# Tuning a minibinder against an Immunity 51 family protein

The target, an Immunity 51 family protein from Paenibacillaceae: MSDWLDERLEQGLIVSENGGLRFTDEAAAEVIAQLQSEAAADGRGGDDSAPEEALAPFKLIVHDNGASVILNVGEYKEALFRSREDEGFEGSGYDWASLAAVFLKERMPELSGVVKLDPEGSMFCAYADDREAIVRFARAFKAACEDDALIQDLFSRAELD

The starting minibinder, 63 residues long: NSFSEKEKIQEFKEIVEQLISEYLEIKERIRKRSKLPHAEEIIKAQKENLIEKIKKAFKKIFN

Computed backbone of the complex, before any changes:
Amino acid sequence: MSDWLDERLEQGLIVSENGGLRFTDEAAAEVIAQLQSEAAADGRGGDDSAPEEALAPFKLIVHDNGASVILNVGEYKEALFRSREDEGFEGSGYDWASLAAVFLKERMPELSGVVKLDPEGSMFCAYADDREAIVRFARAFKAACEDDALIQDLFSRAELD
Amino acid sequence: NSFSEKEKIQEFKEIVEQLISEYLEIKERIRKRSKLPHAEEIIKAQKENLIEKIKKAFKKIFN
Repeated sequence: MSDWLDERLEQGLIVSENGGLRFTDEAAAEVIAQLQSEAAADGRGGDDSAPEEALAPFKLIVHDNGASVILNVGEYKEALFRSREDEGFEGSGYDWASLAAVFLKERMPELSGVVKLDPEGSMFCAYADDREAIVRFARAFKAACEDDALIQDLFSRAELD
Repeated sequence: NSFSEKEKIQEFKEIVEQLISEYLEIKERIRKRSKLPHAEEIIKAQKENLIEKIKKAFKKIFN
């Protein structure tokens, strides 16, 4: 399913003379038709909430040398970061990393030397060689984010990067 | 179809172009930091996120 869609999207891209990407009308029509067909079929399909739903919107990624947890920013807890936007917070991956640093220091200091932060502008990322450490971090950090009073308090001490 | 339908198709196309552009940018940045399977697993997750965003845009525009 995702492989077909991925292939169609790649086949439909062209680079314009201005360096921008263009999505052809033919590829767009095919993607729309496929999505319409899937929506009709999904009327009988079950909920596809993965086992990581407890960590959503964070995603756990297991790899050979450990694990990572990522968050694509811009939606989850946007209002939290907006509360300090006059200071320059935008809710970027860097801002999320600043919040996570406070969380690690105050709530899980035993993981501060184990869990590392490697954000991008559009993505928060934490990783460790110790898979269990990353899972514990991700679960605890998600739980802190869902506790409005706690996360607001932690965020009040976050520093701009 | 109607002019409204053509406008929806154009809106969807523009959103998809922007989402793909953003994905390609982050994919390049991730690869610059790592040459090992770890980077490719994160890139795979970013591609899945792109597909989810495309499906969300489809539902918003056509539902």

The target's site combines a hydrophobic stretch (L5, L9, L13, L21, F23, I32, L35) with strand residues such as I61, H63 and M123. Acidic side chains, including D6, E38, D118 and E120, are scattered around them. The binder covers this surface with two helices joined by a loop.

All structures and binding effects here are computed, not measured. Each variant carries replacements in the binder and is compared with the parent, the best design up to that point.

## 1. What does H38Y/E52D do?

Prediction: the modelled interaction is about unchanged, so the parent stays. In the binder's second helix, Y38 still rests on the target's H63, but trades histidine's hydrogen bonds to H63 and S68 for one to the N65 backbone. Binder position 52 only grazes the target's K59 with either acid.

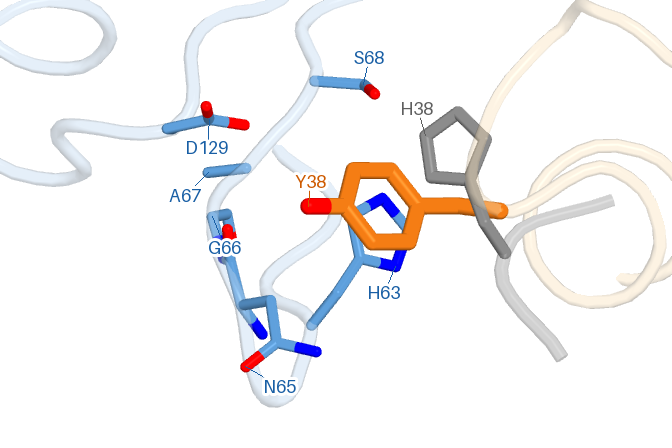
H38Y near the target's H63, N65 and S68, with the old side chain gray, the new one orange and target residues blue. Dashes in these pictures mark polar contacts in a single prediction; only those that persist from model to model count as bonds in the text.

## 2. How does I20T/K55R fare?

Prediction: it comes out ahead and becomes the parent. R55 keeps lysine's packing on the target's L35 and adds a salt bridge to E38. In the first helix, T20 touches the target's L13 and L21, where isoleucine touched L9 and L13. The new charge pair is a plausible cause, though neither replacement is tested alone.

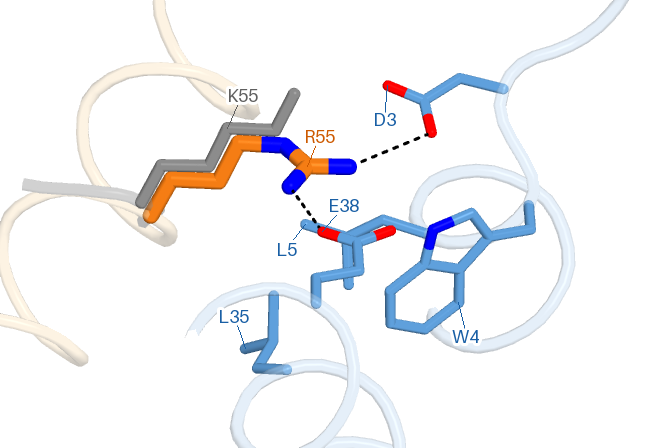
K55R beside the target's L35 and E38.

## 3. What follows from T20S/L36Y?

Prediction: the modelled interaction gets stronger, and both replacements are carried forward. In the binder's loop, Y36 leaves leucine's contact with the target's Y127 to pack on D118 and hydrogen-bond to its backbone. S20 retains only the target's L13. A ring that also offers a polar group may suit this acidic edge, but the credit belongs to the pair.

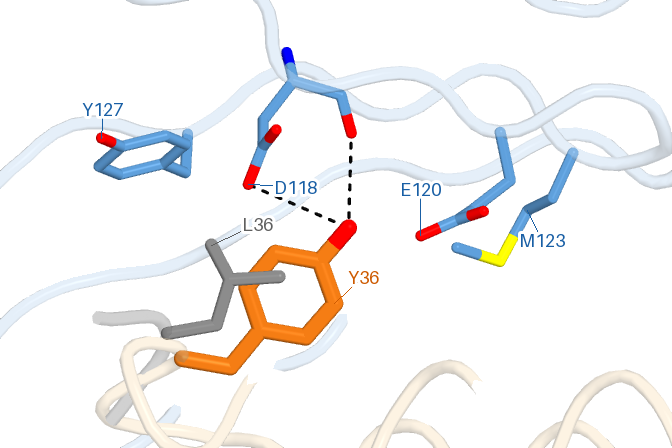
L36Y with the target's D118 and Y127.

## 4. What about Q46N/R55L?

Prediction: this variant falls behind the parent. One carbon shorter than glutamine, N46 loses the hydrogen bond to the target's N72 and most of the contact with M123. L55 packs on the target's L5 and L35 but cannot form arginine's salt bridges, here to D3 and E38. Either polar loss could matter.

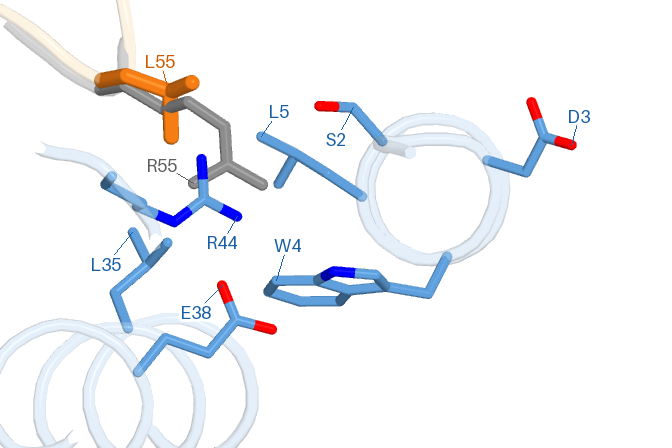
R55L among the target's D3, L5, L35 and E38.

## 5. What is the effect of L24A/Y36W?

Prediction: the two designs are about level, and the parent is kept. A24 gives up leucine's contact with the target's L21. The larger W36 hydrogen-bonds to the target's D118 and spreads onto M123 and C125. A loss and a gain may cancel, or both may be minor.

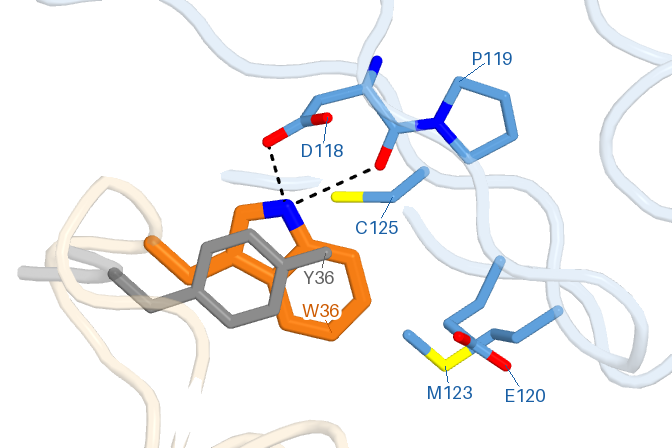
Y36W near the target's D118, M123 and C125.

## 6. Where does A45P/I51G land?

Prediction: far behind, with no reliable binding arrangement. In the parent, A45 sits against the target's I61, and I51 against L5 and D6. Proline interrupts helical hydrogen bonding, while glycine loosens a helix and has no side chain to pack, so the pair probably undermines the binder's second helix.

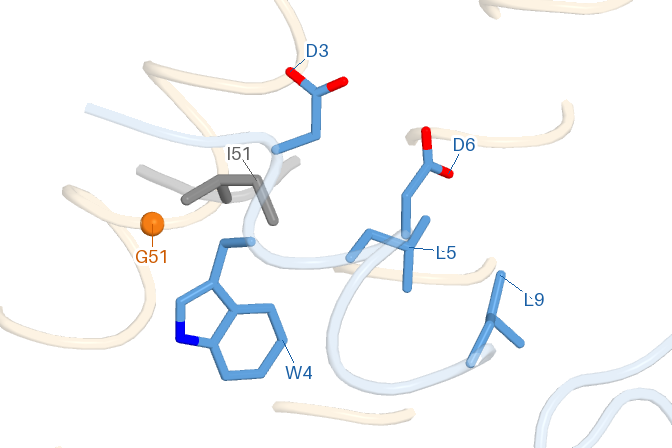
I51G by the target's L5 and D6.

## 7. How does R33L/E52S compare?

Prediction: there is little difference, and the parent stays. L33 loses arginine's salt bridges to the target's D118 and E120, although the binder's R29 now packs on E120. Position 52 has no lasting contact before or after. Those bridges look dispensable, perhaps because water competes for exposed charges.

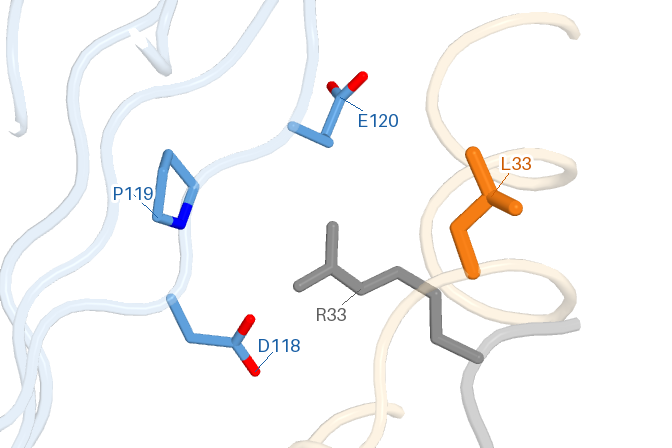
R33L opposite the target's D118 and E120.

## 8. What happens with N49D/F58Q?

Prediction: the modelled interaction gets much weaker. D49 gains a salt bridge to the target's K59 and a hydrogen bond to N72, both only brushed before. However, F58 covered the target's I32, L35 and Q36, and Q58 reaches just L35. Packing also disappears at binder positions 20, 26 and 51. Losing the large hydrophobic ring is the likelier cause.

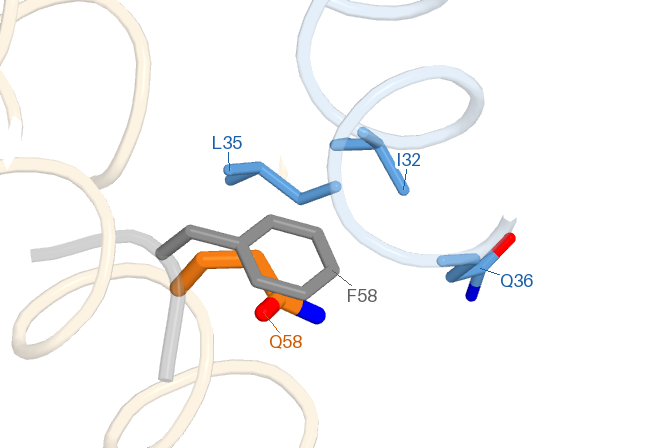
F58Q against the target's I32, L35 and Q36.

## 9. What does F58Y/K59R do?

Prediction: it roughly ties with the parent, which is retained. Y58 preserves the ring's packing on the target's I32, L35 and Q36, and adds a hydrogen bond to the Q36 backbone. Binder position 59 hardly meets the target either way. The extra bond brings no evident gain.

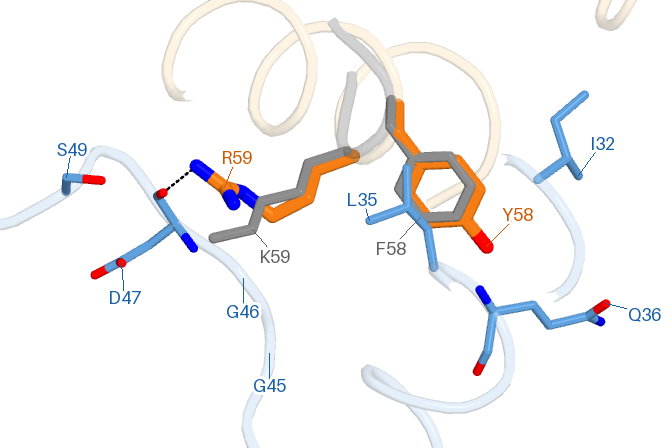
F58Y/K59R with the target's I32, L35, Q36 and G46.

## 10. How does K47R/F58N fare?

Prediction: it comes out far behind, and the binder shifts on the target. R47 keeps a positive charge but loses lysine's packing and salt bridge with the target's D6. Small, polar N58 holds none of phenylalanine's contacts. This echoes variant 8, though both replacements may contribute.

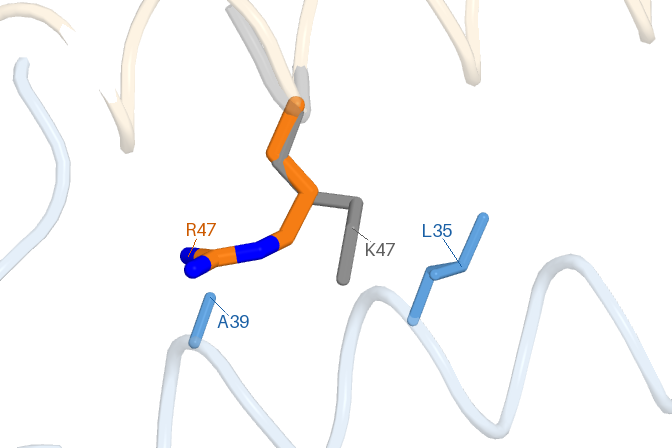
K47R, with the old binder laid onto the new pose and the target's L35 and A39 drawn.

## 11. What follows from V16N/S20T?

Prediction: a large setback, with the binder no longer placed convincingly. In the parent, V16 packs on the target's F23 and S20 on L13. Threonine at 20 already worked in variant 2, so suspicion falls on N16, which puts a polar amide where a hydrophobic side chain met an aromatic ring.

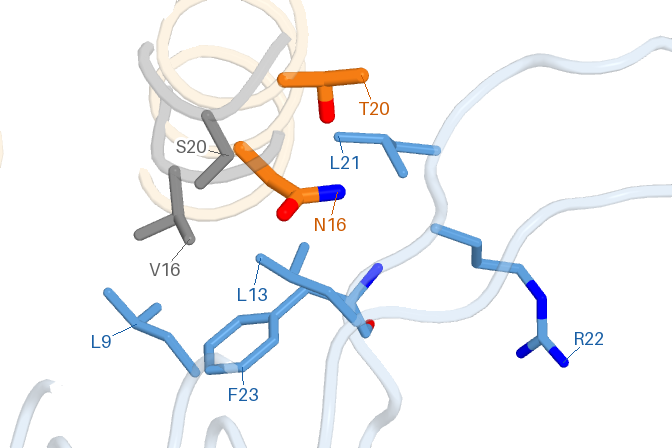
V16N/S20T laid onto the parent's pose, near the target's L13 and F23.

## 12. What about N49Y/K56E?

Prediction: the modelled interaction strengthens, making this the new parent. Y49 packs on the target's N72, which asparagine scarcely reached. Position 56 has no persistent contact with either charge, but the binder's K53 gains a salt bridge to the target's E75, while R55 loses its bridge to D3. The broader ring may help, and E56 could act indirectly.

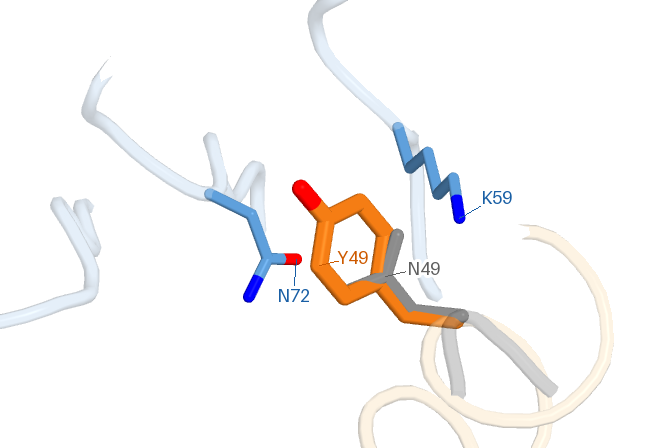
N49Y beside the target's K59 and N72.

## 13. What is the effect of K47V/F58Y?

Prediction: the modelled interaction is far weaker. V47 loses both the packing and the salt bridge with the target's D6. Y58 still meets the target's L35 and Q36, but not I32. Since variant 9 tolerated Y58, losing K47 is the stronger suspect, although the parent has changed since then.

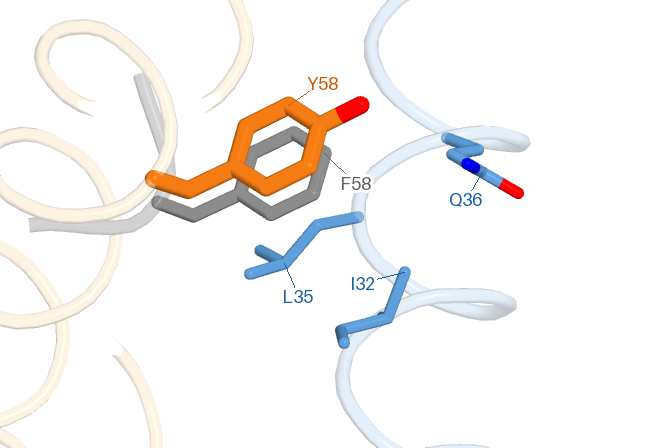
F58Y with the target's I32, L35 and Q36.

## 14. Where does E52W/R55N land?

Prediction: well behind the parent. In this parent E52 pairs with the target's K59, a contact W52 loses and the binder's E48 picks up. Short, neutral N55 loses the bridge to the target's E38 and only skims L35. Earlier changes at 52 were tolerated, which points toward position 55, though bulky tryptophan may add its own cost.

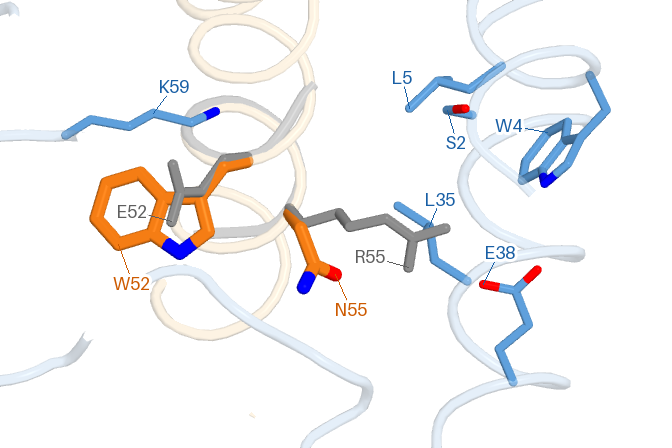
E52W/R55N near the target's L35, E38 and K59.

## 15. How does E17D/K35L compare?

Prediction: it trails by a wide margin. The shorter D17 keeps its contacts with the target's R22 and F23, including the backbone hydrogen bond, but no longer reaches L21. In the loop, L35 loses lysine's salt bridge to the target's D118. Contacts also lapse at binder positions 20, 38 and 51, so reach, charge or both may matter.

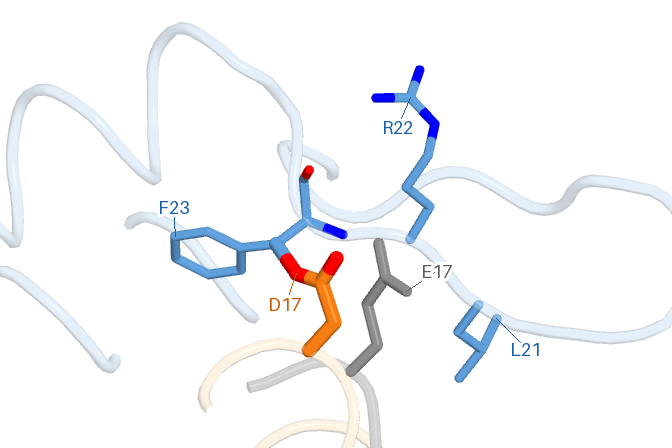
E17D along the target's L21, R22 and F23.

## 16. What happens with R29S/R55I?

Prediction: the modelled interaction gets weaker. S29 swaps arginine's packing on the target's E120 for a hydrogen bond. I55 touches the target's L5 but gives up L35 and the E38 bridge. Like leucine and asparagine, isoleucine lacks the long, charged side chain that seems to suit this spot.

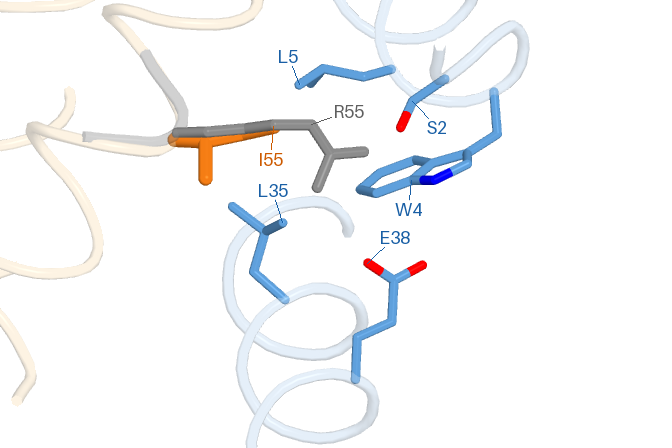
R55I among the target's L5, L35 and E38.

## 17. What does Y36F/F62Q do?

Prediction: it comes out behind. F36 packs on the target's D118 and C125, whereas Y36 in this parent only grazes N65. Near the binder's end, Q62 loses phenylalanine's packing on the target's I32. Uncovering that hydrophobic residue may outweigh the loop's new contacts.

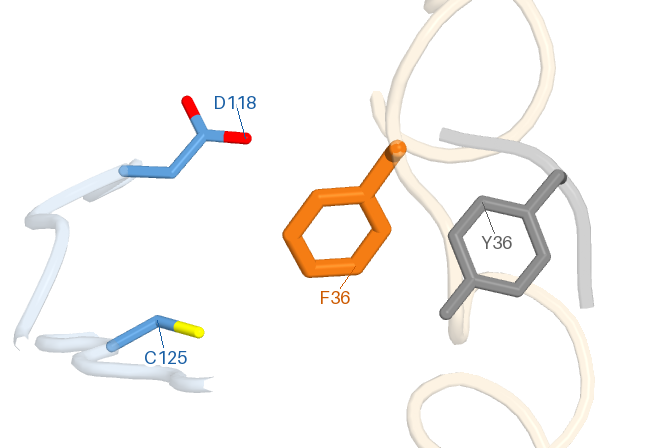
Y36F near the target's D118 and C125, with the old binder laid onto the new pose.

## The resulting design

The best design overall is variant 12, carrying I20S/L36Y/N49Y/K55R/K56E: NSFSEKEKIQEFKEIVEQLSSEYLEIKERIRKRSKYPHAEEIIKAQKEYLIEKIREAFKKIFN

It comes out far ahead of the start in the prediction, with a confidently modelled interface.

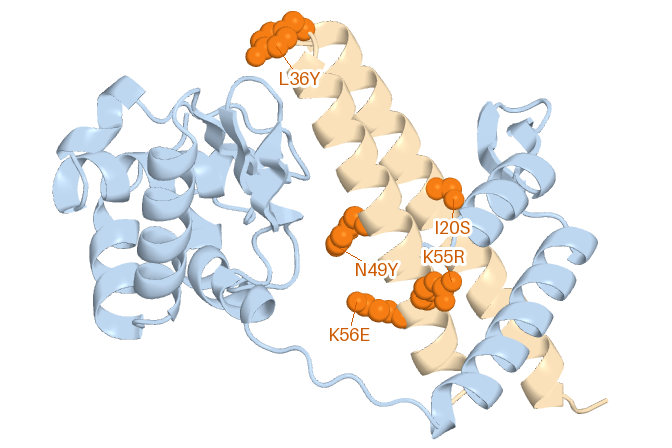
The final complex, target pale blue and binder pale orange, with side chains that differ from the start as orange spheres.

## What this target wants

Because the replacements came in pairs, these preferences are inferences. The predictions favor a hydrophobic base on the binder: V16 on the target's F23, I51 on L5, and aromatic rings at 58 and 62 around I32 and L35.

Around that base, they favor long, charged side chains, especially binder K47 facing the target's D6 and R55 spanning L35 and E38. Binder E17, K35 and Q46 also look worth keeping. Tyrosines at 36 and 49 and a small polar residue at 20 accompany the predicted gains, while 33, 38 and 59 appear more forgiving.

The predictions argue against polar amides at 16, 58 or 62, neutral side chains at 47 or 55, and proline or glycine within the second helix. Even arginine may not stand in for K47.